Mutations in a minibinder designed against a Frankia protein

The target is DNA recombination-mediator protein A from Frankia, or possibly one domain of it.

Target sequence: MVIVGVTGHRGLTGDQARYVAAQARRLLTPLADTGFAGITCLAEGADTVFADVVLALGGRLISVIPSDGYRDFQPAAHRRDFDRLLRCSAEVRRQDRPAPDLASLMAASRALVDASDRIIAVWDGLPARGYGGTADVVDYARLRRRPVQIIWPAGAVRRPAGPGAEAGRPPPAG

Starting minibinder, 79 residues: MSEFEKDAKELKGILEFYGYYGLNPDYLIKQMKKFAKKYGLESVKEVYEEIREEAEDEEQREALEELWEEFKEAVEESQ

Co-folded model of the target and the binder:
């Protein structure tokens, strides 16, 4: 059974979410007849769009929960979708970590990549806003020699400045 | 590591996550209140100031400052 992992941005516009869903469906449909699993942390945005496509195609959903408190730290608007997708998961993998911090998120992302045969990245190609962002997960996936397929609408821009904005961030240290 | 140091490290980690992603301020305010009940308001302020000063991004710093104001309001309303 092929396992496809997702990493990607939160805060997708409606148009971006529809584009991502269409592209994810295109990439996953060839796997539907032979069975596949999708693995995700159930975050708002890319994770949720991906998870819904996996379920719509009859795939198995595997969720990775980075820590205690992760659900309650989700935005209120996302909790209904989070709970629904968690209930729809054929398997739930919980990390033994006490708090929803960046280290927990990155540990979950590494576990997700290690479990995957390939990665879909919903990613604008720019550096991570904070440690464990999409770019960092893609770097890890490439280090682990997992194929990465990138989805991003041409000309789209990442969500405007706020917590985690990338403006002025220096290049990763080598 | 003392219980204080462990709890402070945990709170710092959540504050740092919030600074980058701003998920749910109510969850974080609840954690800050829990920490304040156990160790006092000055201890919460010290943890907050450390993370605020370490923020390299003005947007992150502003988000943390907005959170701090919301926390102070929440504490005042509970009196």
């Amino acid at each position: 059974m092929v396992i496809v992992g997702v990493t990607g941005h939160r805060g997708l516009t409606g148009d971006q979410a529809r584009y991502v869903a269409a592209q994810a469906r295109r990439l996953l449909t060839p796997l539907a007849d032979t069975g596949f699993a999708g693995i995700t942390c159930l975050a708002e945005g890319a994770d949720t769009v991906f998870a819904d496509v996996v379920l719509a195609l009859g795939g198995r959903l595997i969720s990775v929960i980075p820590s205690d408190g992760y659900r309650d730290f989700q935005p209120a608007a996302h909790r209904r979708d989070f709970d629904r997708l968690l209930r729809c998961s054929a398997e739930v993998r919980r990390q033994d970590r006490p708090a929803p911090d960046l280290a927990s998120l990155m540990a979950a992302s590494r576990a997700l990549v290690d479990a995957s045969d390939r990665i879909i990245a919903v990613w604008d190609g720019l550096p991570a806003r904070g440690y464990g962002g999409t770019a960092d997960v893609v770097d890890y996936a490439r280090l682990r020699r997992r194929p990465v397929q990138i989805i991003w609408p041409a000309g789209a821009v990442r969500r405007p400045a706020g917590p985690g904005a990338e403006a002025g961030r220096p290049p990763p240290a080598g | 590591m003392s219980e204080f140091e462990k709890d402070a490290k945990e709170l710092k980690g959540i504050l740092e996550f919030y600074g980058y992603y701003g998920l749910n301020p109510d969850y974080l305010i609840k954690q800050m209140k829990k920490f304040a009940k156990k160790y006092g308001l000055e201890s919460v302020k010290e943890v907050y100031e450390e993370i605020r000063e370490e923020a390299e991004d003005e947007e992150q710093r502003e988000a943390l400052e907005e959170l701090w104001e919301e926390f102070k309001e929440a504490v005042e309303e509970s009196q």

The structures and effects on binding described here are a prediction model's presumably sensible estimates, and none has been measured.

The first round makes the binder mutation I14E, which is predicted to be strongly deleterious. In the starting design, I14 projects from helix 1 against target F73, A99 and P100, whereas the glutamate variant has no reliable docking arrangement. A charged carboxylate is probably a poor match for these nonpolar neighbors.

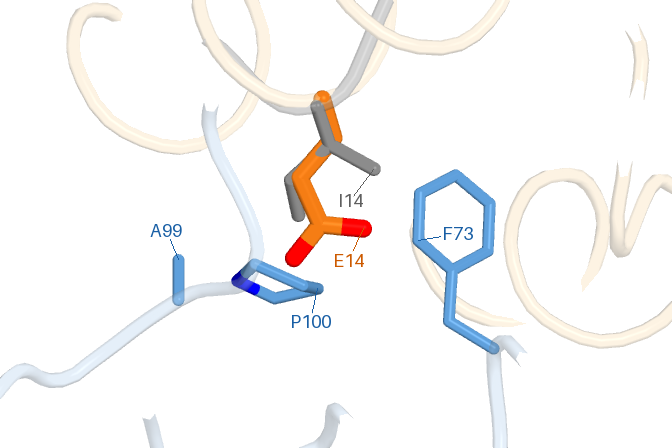
I14E overlaid on the earlier pose near target F73, A99 and P100, with the old side chain gray, the new one orange and target residues blue. Dashes in these pictures mark polar contacts in a single prediction; the text follows the consensus of the predictions, so the two can differ.

In round 2, Y27F ranks far lower than the starting design. Y27, in binder helix 2, lies against target G69, D72, F73 and P100, and with phenylalanine the binder cannot be placed with confidence. Only the hydroxyl is removed, so that group may matter, although no hydrogen bond from it is evident.

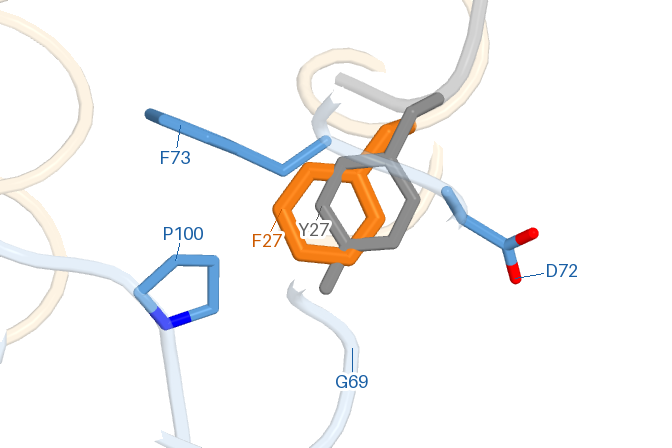
Y27F with target G69, D72, F73 and P100.

G19I, in round 3, is predicted to be beneficial, and the variant becomes the current lead. The helix 1 glycine has no consistent target contact, and isoleucine only grazes target G162 and P163. The binder shifts, however: its Y18 reaches target P163 and its E59 reaches target G164, while its Y20 leaves target L102. The benefit may come from this repositioning, or from a steadier helix once the flexible glycine is replaced.

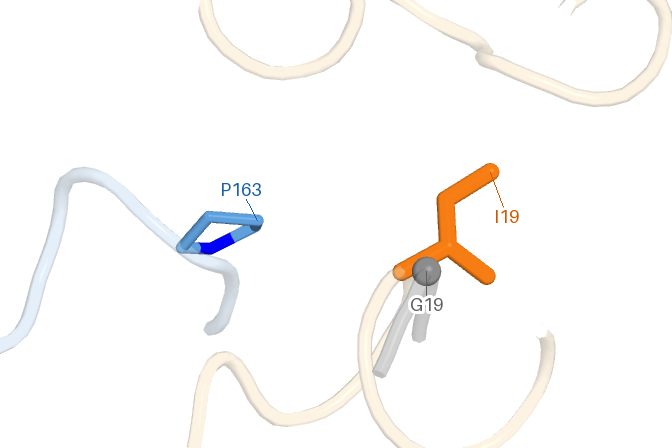
G19I beside target P163.

Round 4 tests G13Y, which ranks far below the current lead. G13, also in helix 1, just brushes target P100, D101 and L102, and the tyrosine variant yields no trustworthy complex. The helix probably passes too close to this stretch of the target to accommodate a large ring.

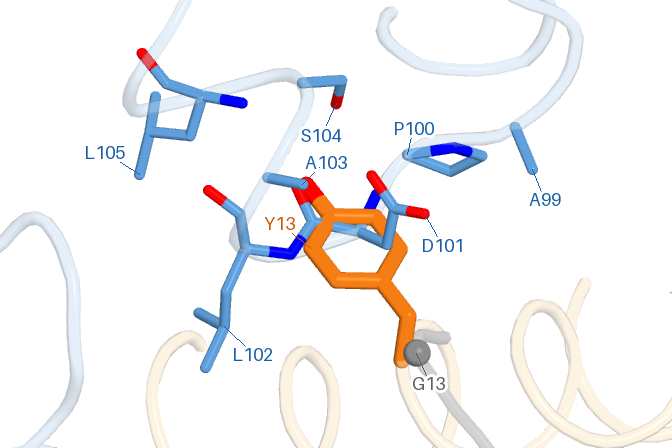
G13Y overlaid on the earlier pose, beside target residues A99 to L105.

A strongly deleterious effect is predicted for Y27A in round 5. Alanine still touches target F73 but gives up G69, D72 and P100, and binder Y18 also loses its contact with F73. A methyl group appears too short to span the surface that the tyrosine covers.

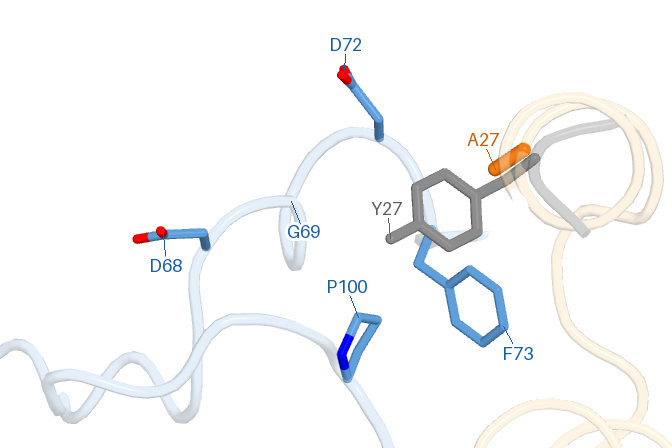
Y27A with target G69, D72, F73 and P100.

In round 6, F17M ranks lower. F17 extends from helix 1 to target F73, P100, D101, L102 and L105, and methionine keeps all of these except P100. Binder Y20 regains target L102, but binder Y18 and E59 part from target F73 and G164, respectively. The slimmer side chain may fill this largely hydrophobic site less completely in this lead.

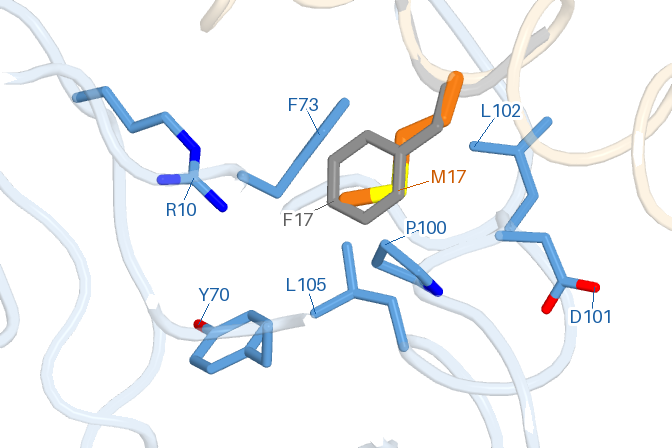
F17M among target F73, P100, D101, L102 and L105.

Round 7 introduces N24H, predicted to be highly deleterious. N24, in the loop between binder helices 1 and 2, hydrogen bonds to the backbone of target D72, rests against target F73 and forms a backbone-to-backbone hydrogen bond with it. Histidine leaves the binding mode uncertain. Its bulkier ring may disturb a loop geometry that suits the compact asparagine.

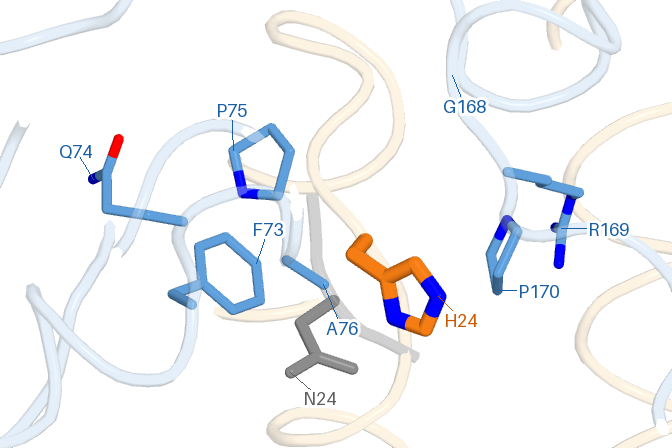
N24H near target F73, Q74, P75 and A76.

Y27M ranks lower in round 8. Methionine keeps target D72 and F73 but misses G69 and P100. On the binder, F17 and Y18 lose target F73 and L23 loses target P75, while Y21 gains target L105 and G130 and L28 gains F73. The penalty is smaller than for alanine, which suggests that a long, flexible chain partly substitutes for tyrosine.

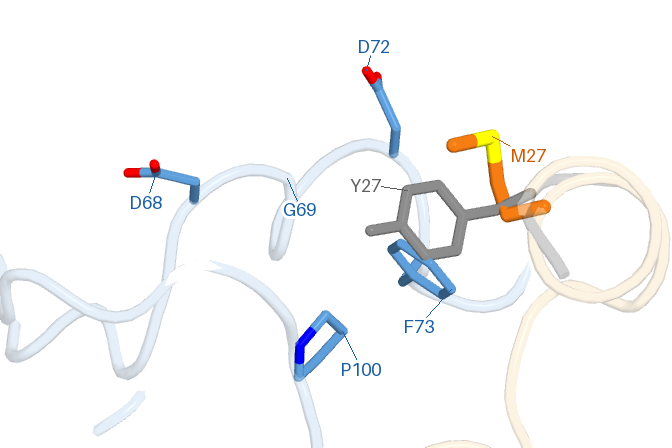
Y27M with target G69, D72, F73 and P100.

Round 9 repeats Y27F, now in the lead carrying G19I, and it again ranks far lower. The tyrosine's packing against target G69, D72, F73 and P100 once more gives way to an unresolved pose. Methionine also lacks a hydroxyl yet fares less badly, so the contacts do not fully explain why phenylalanine costs so much.

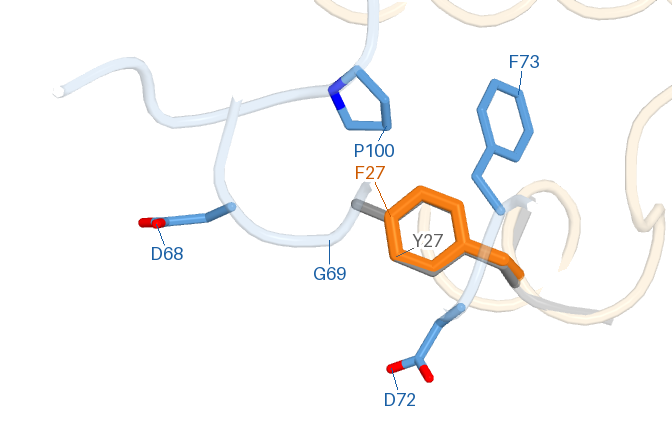
Y27F in the G19I background, with target G69, D72, F73 and P100.

D57E, in round 10, is predicted to be neutral. The aspartate, in a binder loop, forms a salt bridge with target R129, whereas the longer glutamate finds no regular partner. Binder E59 also loses target G164. The salt bridge seems to contribute little, as is common for ion pairs exposed to water, and the lead keeps D57.

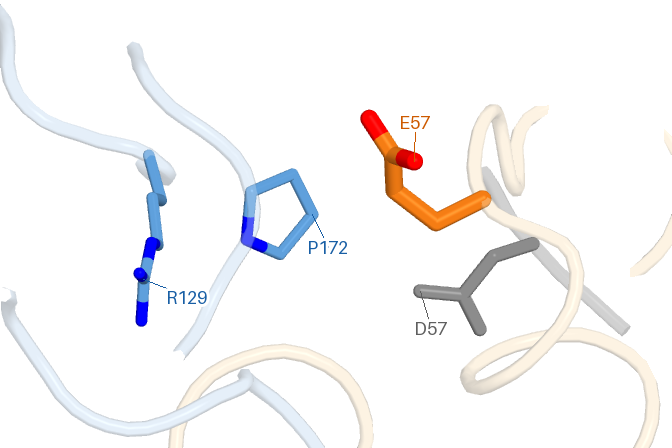
D57E near target R129 and P172.

With L28I, round 11 produces a variant that ranks far lower. L28, in helix 2, makes only glancing contact with target F73, yet the isoleucine variant has no dependable pose. So slight a contact does not account for the result. Branching next to the backbone might disturb the helix or the binder's internal packing.

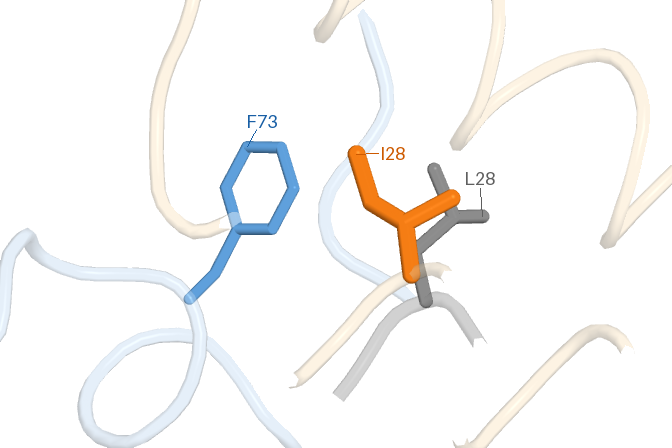
L28I beside target F73.

In round 12, L23G is predicted to be strongly beneficial, and it joins G19I in the current lead. The loop leucine lies against target F73 and P75, while glycine merely skims F73, Q74 and P75. Binder Y21 now packs against target L105, G130 and G133, although binder N24 loses its hydrogen bond to target D72 and binder E59 loses target G164. Glycine may relieve crowding, or permit a backbone turn that seats the end of helix 1 better.

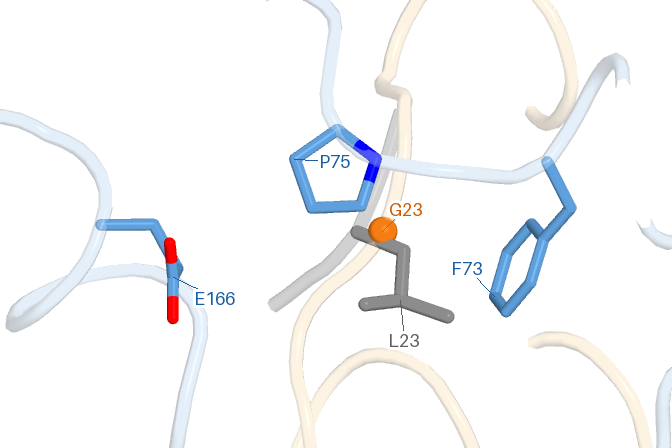
L23G with target F73, P75 and E166.

F17M returns in round 13, and this time its predicted effect is neutral. Methionine holds target F73, P100, D101 and L105 but loses L102, and binder Y21 leaves target G130. Keeping P100, which was lost in round 6, may explain the milder result. Tolerance of a mutation thus appears to depend on the surrounding sequence, and F17 stays in the lead.

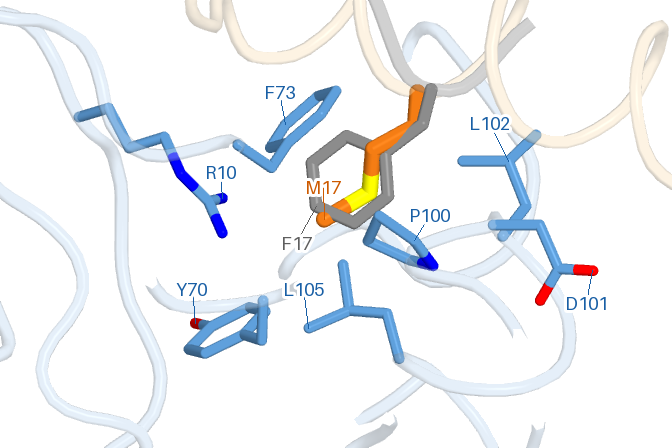
F17M in the L23G background, among target F73, P100, D101, L102 and L105.

Round 14 reverses a charge in helix 4 with E62K, which ranks about level with the current lead and is not retained. Neither side chain makes a lasting target contact, which probably explains the indifference. Binder F17 picks up target Y70 without any evident advantage.

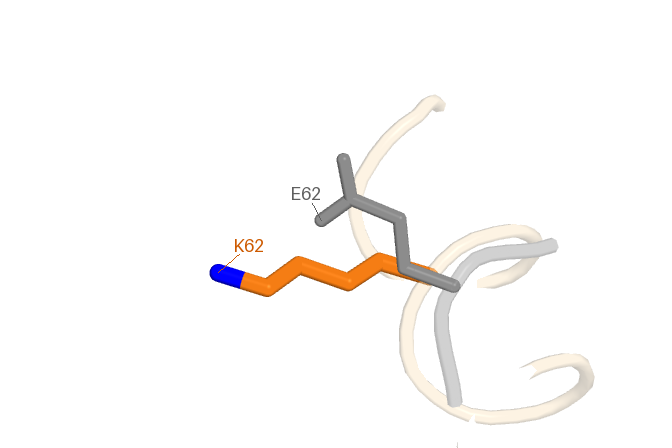
E62K, with no target residue close enough to be drawn.

Y21D is predicted to be deleterious in round 15. Y21, at the end of helix 1, packs against target R10, L102, L105, G130 and G133, and hydrogen bonds to the backbones of both glycines. Aspartate keeps only R10, with which it forms a salt bridge. The binder shifts, and its Y20 returns to target L102. The ion pair may not repay the cost of drawing a charge partly out of water.

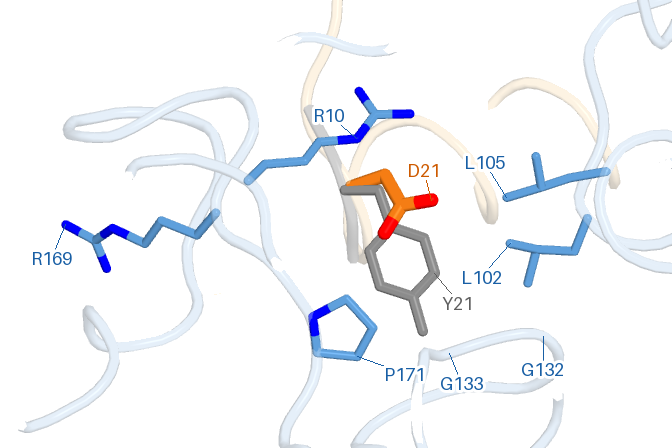
Y21D with target R10, L102, L105 and G133.

In round 16, Y21T ranks higher and is added to the current lead. Like aspartate, threonine touches only target R10 and gives up the tyrosine's other packing and its hydrogen bonds. Binder F17 gains target Y70 and binder Y20 gains target L102, while binder I14 loses target P100 and binder N24 no longer packs against target F73. The tyrosine's contacts therefore seem dispensable, and the aspartate's penalty more likely reflects its charge or the shifted pose. A small, uncharged residue may let its neighbors settle more favorably.

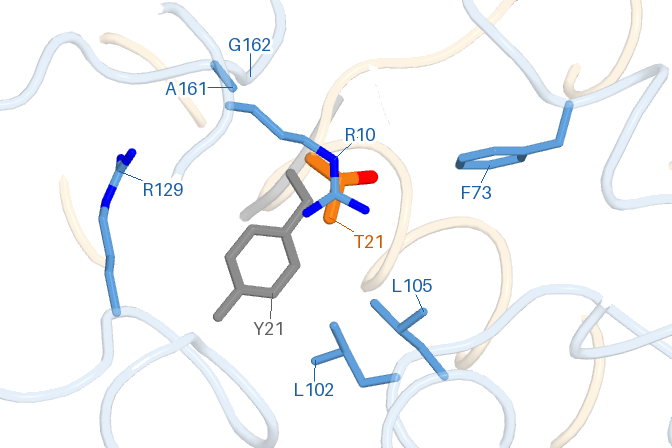
Y21T with target R10, F73, L102 and L105.

Round 17 tests I14M, and the prediction is deleterious. In the current lead, I14 touches target F73 and A99. Methionine keeps A99 but exchanges F73 for P100, while binder N24 regains its packing against F73. The penalty is milder than for glutamate, suggesting that nonpolar character helps here and that the branched isoleucine fits better than a flexible chain.

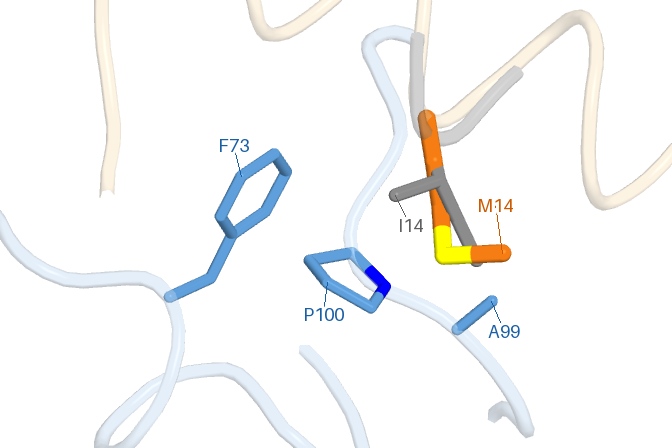
I14M with target F73, A99 and P100.

The best design overall is the lead from round 16, which carries G19I, L23G and Y21T and ranks far higher than the starting design, with a confidently predicted interface.

Final sequence: MSEFEKDAKELKGILEFYIYTGGNPDYLIKQMKKFAKKYGLESVKEVYEEIREEAEDEEQREALEELWEEFKEAVEESQ

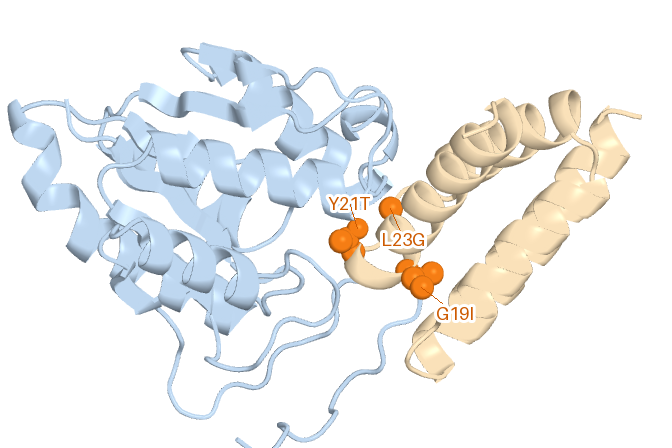
The final complex, with the target pale blue, the binder pale orange and the side chains that differ from the start shown as orange spheres.

The predictions favor a binder that surrounds target F73 and covers the neighboring A99 to L105 stretch with largely hydrophobic side chains. Binder I14, F17 and Y27 appear to carry this interface. Position 14 prefers a branched nonpolar residue, position 17 takes phenylalanine or, in one background, methionine, and position 27 favors tyrosine over every replacement tried. N24, with its backbone hydrogen bond to target F73, and L28 are also best kept. Binder Y18 and Y20 extend the modelled interface to target P163 and to target L102, R129 and G130, respectively, though neither was mutated.

Around this core, the predictions favor isoleucine at binder position 19, a small uncharged threonine at 21 and glycine at 23, while the salt bridge from 57 and the charge at 62 seem to matter little. They argue against a large ring at 13, a negative charge at 14 or 21, histidine at 24 and isoleucine at 28. Additional contacts are not in themselves favored, since the mutations at 21 and 23 that improve the ranking both make the side chain smaller.